# Side-chain changes in a minibinder against a bacterial GNAT family N-acetyltransferase

The binder covers a patch of a bacterial GNAT family N-acetyltransferase where a helix bearing leucines and aromatic residues lies beside an acidic loop.

Target sequence: MMSPFARGNEPNVARKDPGKGIVTLHHDHATRMDATTLYECLWLRSAVFNGEQQCTEPDLDGRELEPTTVLVWAAVDGHPVGTLRILDDDHIVIGRVVVNDNHRGLHIGRRMMDLALELARAVDKEITLHAQSYLENWYGDFGFVVTGPHFDEAGIDHVPMALGR

Starting binder, 74 residues: SEEIKKEIEKVVKEAKELIEKLKKAGDYKHARVLERLVEFLKYFYEHNKDYLKYLMEFAKLIMFLIKKEREKKQ

Predicted structure:
């Protein structure tokens, strides 16, 4: 899947500047989310992945509907400004990380990742992700280490990573 | 395929009916969400049918959630 991070050093989405109110963090299964919130999370992913990146691979792969999939999102004034997905496969897989962060002082991506890791650590499984290569150091700050060779996905270089001990 | 065309036509019809019901009730926020989903469905029907089936599943979920939220308020 193409990532919206191709033009920056952190997860971001090109949207109009949202309010800088208090950030709240949330998680749930898609079938329990408020309809507008779910739509805004999916729109945020699609607007960057399919709009700006012109990615030919679909952002929506049906896996949000699996019983164990968790969506994490950050909201400002009740509106999502970032989201990510946690899959419960043979390993825990964190992906679909998107942030509409117009202000680095809010640390939207870090806050979402902290929650995602709290949730993922509650499951006794290895925690993994496929990072766009330019974000390797960012994921490294959370304790992820490279576990295999680089690979191309949708024209963007990626690297597999897993959370270290 | 012809089965995919019939399914999208059914989903779009159901969405349009719900949109009109929402507008009559003054719920323009949810109506706008569904209008955007209909636009997405039509776009991907023409350009990427593999993506379309997943988008249809999410459209059905969004409609279900909207109906559930409205019943809670009634």
């Amino acid at each position: 899947m193409m990532s919206p991070f191709a033009r920056g050093n952190e997860p971001n989405v090109a949207r109009k500047d949202p309010g800088k109110g208090i950030v709240t963090l949330h998680h749930d299964h898609a079938t329990r989310m408020d309809a507008t919130t779910l739509y805004e999370c999916l729109w945020l992913r699609s607007a960057v992945f399919n709009g700006e990146q012109q990615c030919t691979e679909p952002d929506l792969d049906g896996r949000e509907l699996e019983p164990t999939t968790v969506l994490v999102w950050a909201a400002v004034d009740g509106h999502p400004v970032g989201t990510l997905r946690i899959l419960d496969d043979d390993h825990i897989v964190i992906g679909r990380v998107v942030v509409n962060d117009n202000h680095r002082g809010l640390h939207i991506g870090r806050r979402m990742m902290d929650l995602a890791l709290e949730l993922a650590r509650a499951v006794d499984k290895e925690i993994t992700l496929h990072a766009q290569s330019y974000l390797e150091n960012w994921y490294g700050d959370f304790g992820f280490v490279v576990t295999g060779p680089h690979f191309d996905e949708a024209g963007i270089d990626h690297v597999p990573m897993a959370l270290g001990r | 395929s012809e089965e995919i065309k019939k399914e999208i036509e059914k989903v779009v019809k159901e969405a349009k009916e719900l949109i009109e019901k929402l507008k009559k009730a003054g719920d323009y926020k949810h109506a706008r969400v569904l209008e955007r989903l209909v636009e997405f469905l039509k776009y991907f029907y023409e350009h990427n049918k593999d993506y379309l089936k997943y988008l249809m599943e999410f459209a059905k979920l969004i409609m279900f959630l909207i109906k559930k939220e409205r019943e809670k308020k009634q």

The binder's second helix lies against target Thr36, Tyr39 and Trp43, while its third runs from the target's Pro58–Gly62 loop to target Ala35. Below, residues belong to the binder unless marked as the target's. All structures and outcomes are model predictions, so experiments could tell a different story.

## 1. Phenylalanine 58 to methionine

With phenylalanine 58 changed to methionine, the modelled complex seems more loosely bound. Phe58, on the third helix, sits among target Leu42, Leu60, Glu64 and Leu65. The variant cannot be placed reliably, but a flexible chain may fill this site less well than a ring. The starting design remains the running best.

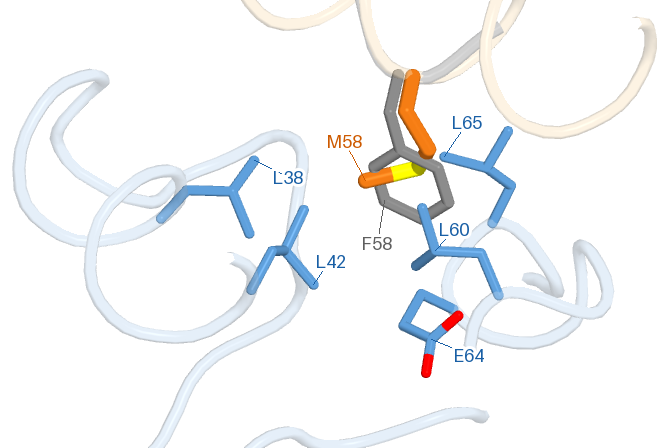
Phenylalanine 58 to methionine, overlaid on the earlier pose, with the old side chain gray, the new one orange and target residues including Leu42, Leu60 and Leu65 blue. In every panel, a dashed line is a polar contact in that particular model; the description keeps to bonds found in a majority of the models.

## 2. Tyrosine 51 to glutamine, leucine 65 to lysine

Relative to the running best, changing tyrosine 51 to glutamine and leucine 65 to lysine is predicted to favor complex formation. Tyr51 rests against target Pro58, Asp59 and Leu60; Gln51 keeps the proline contact and hydrogen bonds to the backbone of the others. Leu65 touches only target Ala35, whereas Lys65 also hydrogen bonds to the backbone of target Ala30, Thr31 and Met33.

The second helix gains contacts with target Phe5, Ser46 and Leu60, while the third sheds some packing. Polar anchors at well-separated points plausibly explain the gain, though neither change can be credited alone. Both carry forward.

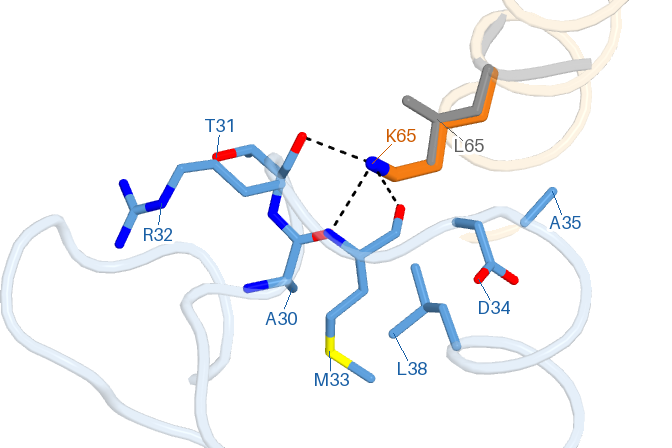
Leucine 65 to lysine near target Ala30, Thr31, Met33 and Ala35, with the old binder overlaid on the new pose.

## 3. Isoleucine 66 to methionine

Modelling suggests that, on changing isoleucine 66 to methionine, the binder loses much of its affinity. Ile66 lies against target Ala35, and the variant has no dependable placement. A compact, branched side chain may suit that spot better, and Ile66 stays.

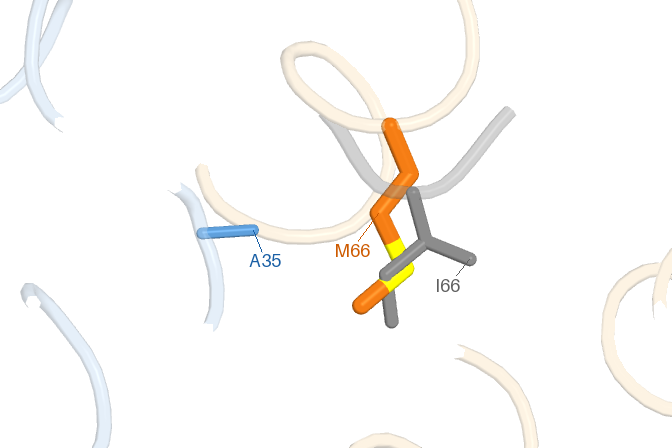
Isoleucine 66 to methionine beside target Ala35.

## 4. Lysine 65 to isoleucine

Against the running best, the lysine 65 to isoleucine variant ranks far lower for predicted binding. Its geometry is uncertain, but isoleucine cannot reproduce lysine's hydrogen bonds to the backbone of target Ala30, Thr31 and Met33. Those bonds probably matter, and Lys65 is kept.

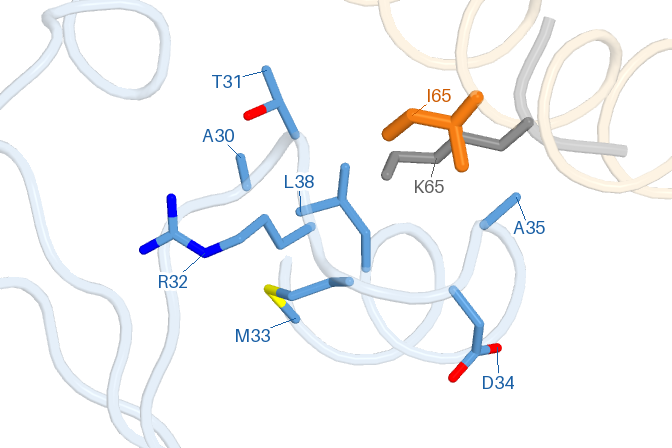
Lysine 65 to isoleucine near target Ala30, Thr31 and Met33.

## 5. Tyrosine 43 to alanine

The tyrosine 43 to alanine variant loses a great deal of predicted affinity. Tyr43, on the second helix, covers target Ser3, Pro4 and Phe5. No trustworthy pose emerges for the variant, though a methyl group presumably cannot span that stretch. Tyr43 stays.

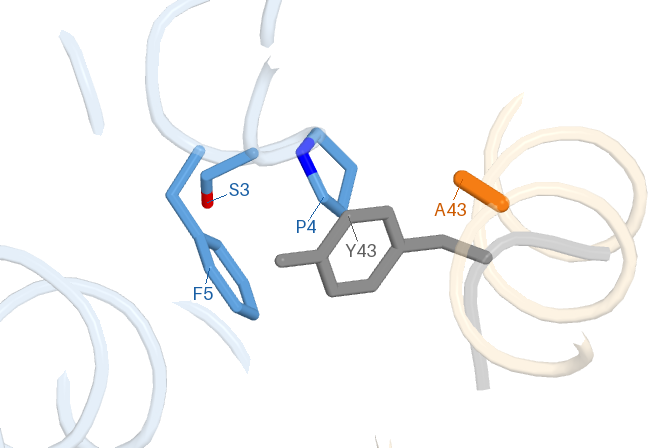
Tyrosine 43 to alanine beside target Ser3, Pro4 and Phe5.

## 6. Leucine 37 to tryptophan

With leucine 37 changed to tryptophan, the computed complex seems more loosely bound. Leu37 only grazes target Tyr39, while Trp37 presses against target Tyr39 and Leu42. Other contacts appear too, but Phe40 loses target Ser46, Phe44 loses target Leu60, and Gln51 loses its hydrogen bond to target Asp59. The bulky ring may shift the binder off better contacts, and it is dropped.

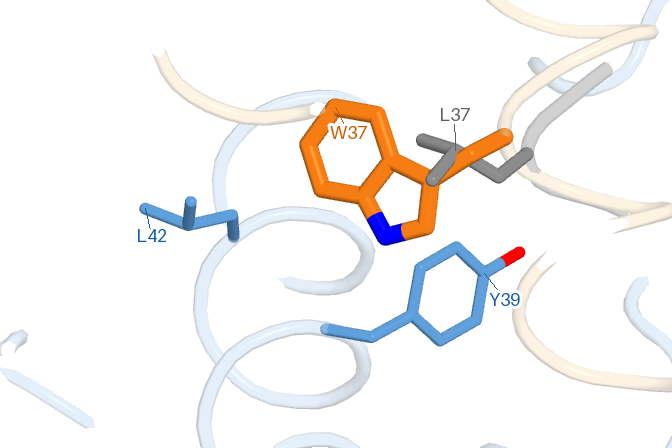
Leucine 37 to tryptophan beside target Tyr39 and Leu42.

## 7. Phenylalanine 58 to methionine, glutamate 69 to arginine

Relative to the running best, changing phenylalanine 58 to methionine and glutamate 69 to arginine is predicted to strongly disfavor complex formation. Glu69 sits near the like-charged target Asp34, so arginine looks attractive, but the glutamate also hydrogen bonds to the backbone of target Ala35. With the pose unresolved and Met58 already unfavorable in the starting design, arginine's share is unknown. Neither is kept.

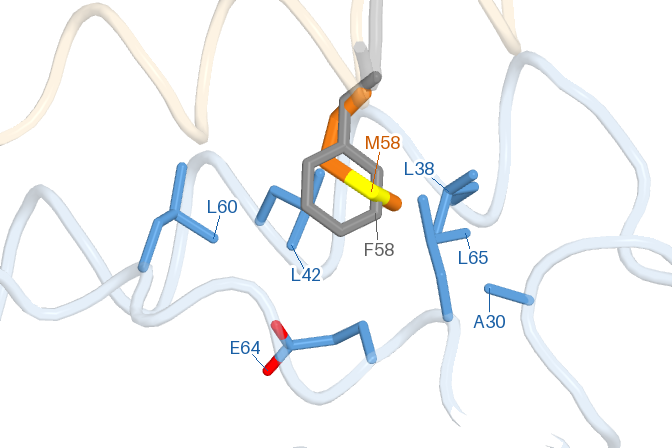
Phenylalanine 58 to methionine among target Leu42, Leu60, Glu64 and Leu65.

## 8. Phenylalanine 58 to tyrosine

Modelling suggests that, on changing phenylalanine 58 to tyrosine, the binder gains affinity. The ring keeps its neighbors and adds hydrogen bonds to target Glu64 and the backbone of target Gly62, while Gln51 settles against target Leu60. The hydroxyl appears to satisfy the polar rim of a greasy site without sacrificing packing. Tyr58 carries forward.

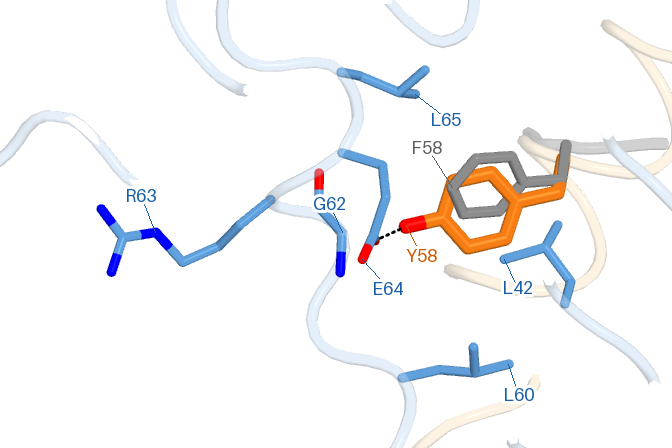
Phenylalanine 58 to tyrosine among target Leu42, Leu60, Gly62 and Glu64.

## 9. Valine 33 to isoleucine

Benchmarked against the running best, the valine 33 to isoleucine variant ranks far lower for predicted binding. Val33, on the second helix, meets target Thr36 and Tyr39. There may be no room for another carbon, although without a reliable pose that is a guess. Val33 stays.

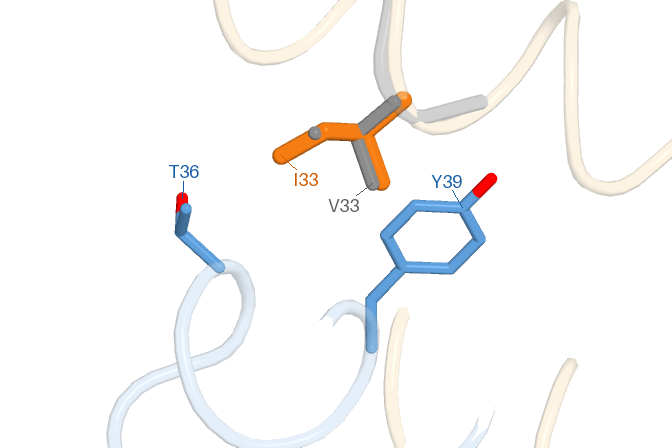
Valine 33 to isoleucine beside target Thr36 and Tyr39.

## 10. Glutamine 51 to glycine, tyrosine 54 to serine

The variant changing glutamine 51 to glycine and tyrosine 54 to serine loses predicted affinity. Gly51 gives up the hydrogen bonds to target Asp59 and Leu60 and hardly reaches the loop. Ser54 replaces a ring lying across target Leu60, Asp61 and Gly62, but hydrogen bonds to the backbone of target Leu60 and Gly62. That may only partly compensate, and both changes are dropped.

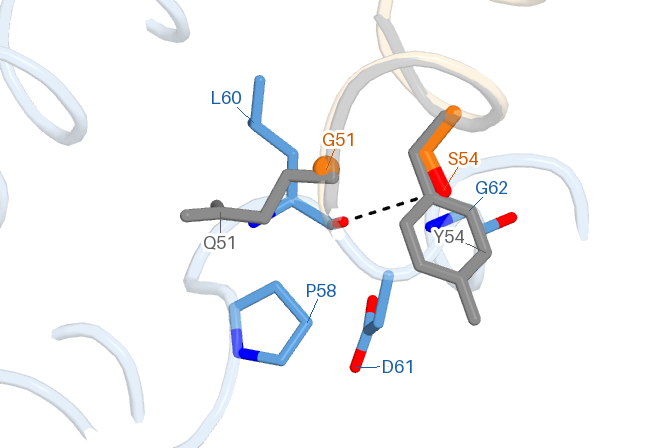
Glutamine 51 to glycine and tyrosine 54 to serine near target Pro58, Leu60, Asp61 and Gly62, with the old binder overlaid on the new pose.

## 11. Tyrosine 43 to alanine, lysine 65 to glycine

With tyrosine 43 changed to alanine and lysine 65 to glycine, the modelled complex seems far more loosely bound. Its arrangement is unclear. Tyr43 has no consistent target contact in this running best, though removing it was costly earlier. Glycine removes the side chain anchored at target Ala30, Thr31 and Met33 and may weaken the helix. Either could contribute, and neither is kept.

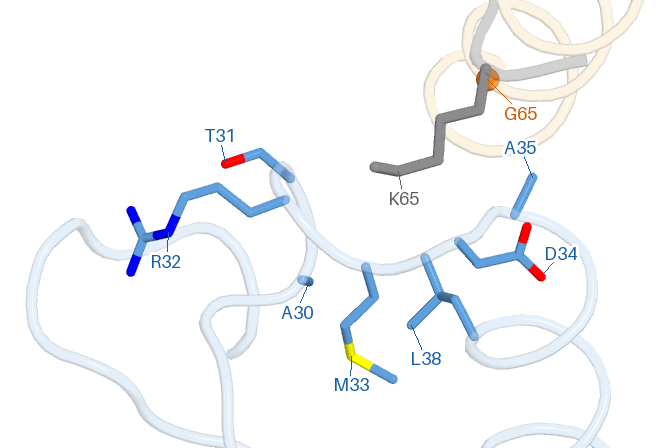
Lysine 65 to glycine near target Ala30, Thr31, Met33 and Leu38.

## 12. Tyrosine 54 to glutamate

Relative to the running best, changing tyrosine 54 to glutamate is expected to strongly disfavor complex formation. Glu54 still touches target Asp61 and Gly62, but both it and Gln51 lose packing against target Leu60. A negative charge beside target Asp61 probably adds repulsion, so Tyr54 stays.

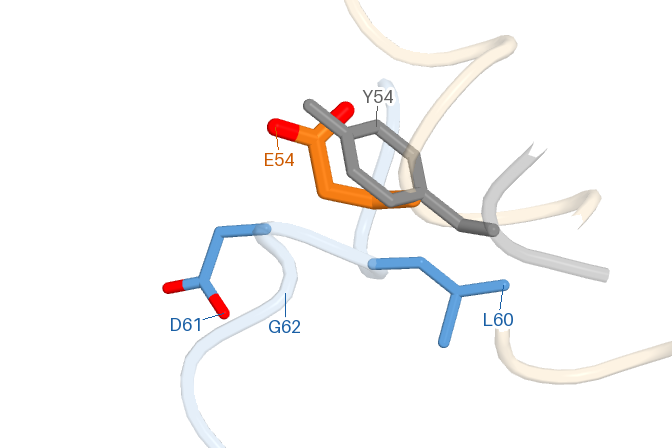
Tyrosine 54 to glutamate beside target Leu60, Asp61 and Gly62.

## 13. Asparagine 48 to threonine, leucine 61 to alanine

Modelling suggests that, on changing asparagine 48 to threonine and leucine 61 to alanine, the binder loses affinity sharply. Asn48, in a loop, just brushes target Asn50, while Leu61 leans on target Leu38. Lost hydrophobic packing or a disturbed loop could be responsible, and no dependable structure distinguishes them. Both changes are discarded.

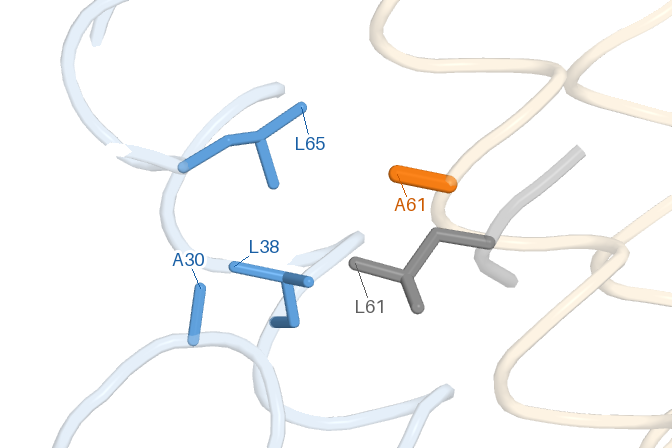
Leucine 61 to alanine near target Ala30, Leu38 and Leu65.

## 14. Glutamine 51 to arginine, glutamate 69 to asparagine

Against the running best, the variant changing glutamine 51 to arginine and glutamate 69 to asparagine ranks far lower for predicted binding. Both original residues hydrogen bond to target backbone, Gln51 at target Asp59 and Leu60, and Glu69 at target Ala35. The new contacts are uncertain, but a better charge match may not repay disturbing those bonds. The running best stands.

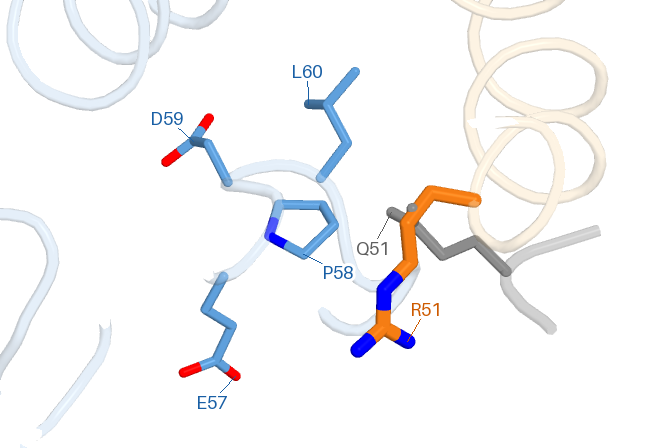
Glutamine 51 to arginine near target Glu57, Pro58, Asp59 and Leu60.

## 15. Leucine 55 to isoleucine, tyrosine 58 to leucine

The variant changing leucine 55 to isoleucine and tyrosine 58 to leucine loses much of its predicted affinity. Ile55 preserves the contact with target Leu60. Leu58 still meets the target's leucines but loses target Gly62 and Glu64, hydrogen bonds included, and Phe44, Leu61 and Lys65 also lose contacts. Position 58 looks the likelier cause, though it is not isolated. Neither change is kept.

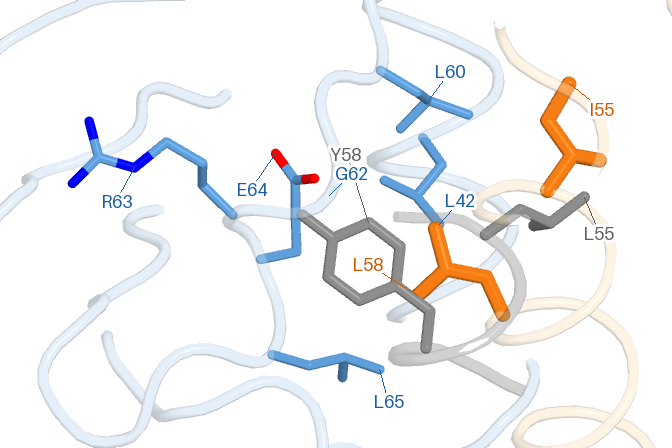
Leucine 55 to isoleucine and tyrosine 58 to leucine near target Leu42, Leu60, Gly62 and Glu64.

## 16. Phenylalanine 40 to valine

With phenylalanine 40 changed to valine, the computed complex seems far more loosely bound. Phe40 reaches target Trp43 and Ser46, whereas Val40 meets only target Phe5. Arg36 gains a salt bridge with target Glu10, but Tyr58 loses target Leu65. Valine is probably too short to cover the tryptophan, and it is dropped.

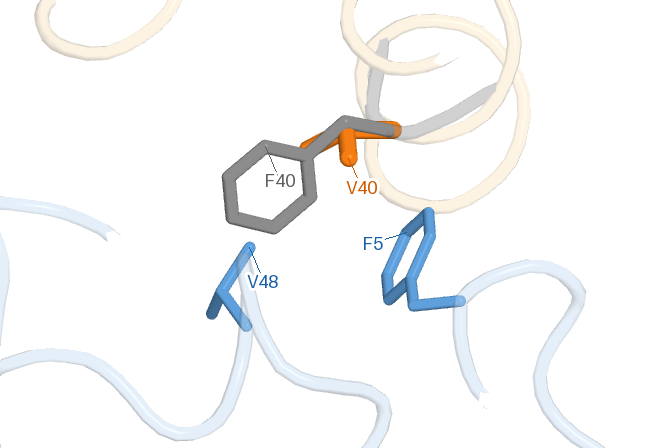
Phenylalanine 40 to valine with target Phe5 and Val48, the old binder overlaid on the new pose.

## 17. Alanine 25 to leucine

Relative to the running best, changing alanine 25 to leucine is predicted to leave complex formation about the same. Neither side chain makes lasting contact with the target from this spot on the first helix, which likely explains the indifference. Ala25 stays.

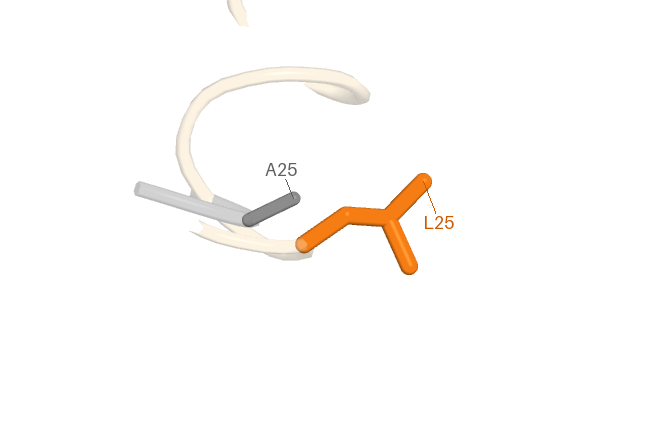
Alanine 25 to leucine, with no target residue near enough to draw.

## 18. Phenylalanine 40 to methionine, glutamate 57 to leucine

Modelling suggests that, on changing phenylalanine 40 to methionine and glutamate 57 to leucine, the binder gains a great deal of affinity. Met40 keeps target Trp43 and trades target Ser46 for target Phe5, so its flexible chain may bridge the aromatic rings. Leu57, like Glu57, only skims target Leu65, though removing a negative charge near an acidic surface could help. The effects cannot be separated, and both changes are kept.

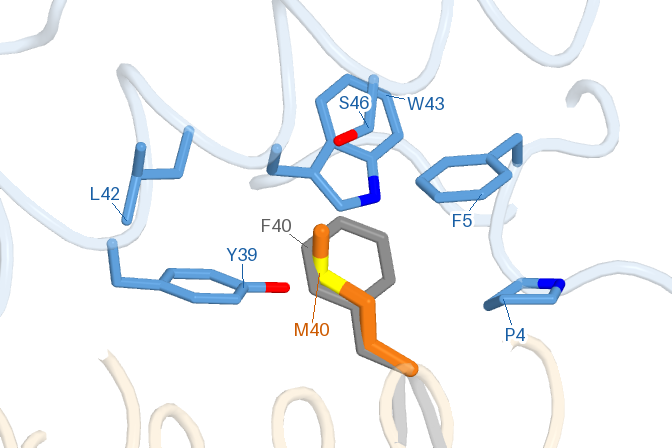
Phenylalanine 40 to methionine near target Phe5, Trp43 and Ser46, with the old binder overlaid on the new pose.

## What this target wants from a binder

The best design overall is variant 18: SEEIKKEIEKVVKEAKELIEKLKKAGDYKHARVLERLVEMLKYFYEHNKDQLKYLMLYAKLIMFKIKKEREKKQ

It differs from the start by Met40, Gln51, Leu57, Tyr58 and Lys65, ranks far higher for predicted binding, and has a confidently modelled interface.

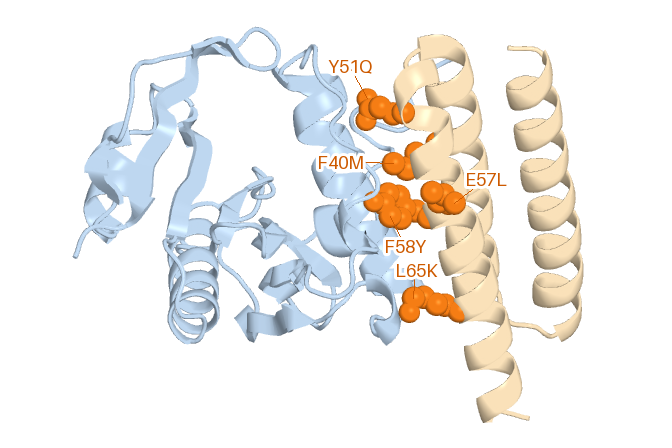
The whole final complex, with the target pale blue, the binder pale orange and side chains that differ from the start as orange spheres.

The predictions favor hydrophobic packing flanked by hydrogen bonds to the target's backbone. On the third helix, that means glutamine at 51 for target Asp59 and Leu60, lysine at 65 for target Ala30, Thr31 and Met33, and tyrosine at 58 to fill the leucine-lined site while bonding to target Gly62 and Glu64. They also favor keeping Tyr54 over the acidic loop, Tyr43 by the target's N-terminus, and the branched Val33 and Ile66. Position 40 appears to need a hydrophobic chain long enough to reach target Trp43, with methionine faring best when paired with Leu57.

The predictions argue against extra bulk at 33 or 37, a short side chain at 40 or 43, an acid at 54, and removing the ring at 58 or the amine at 65. They also give no support to trading the backbone hydrogen bonds at 51 and 69 for an apparently better charge match.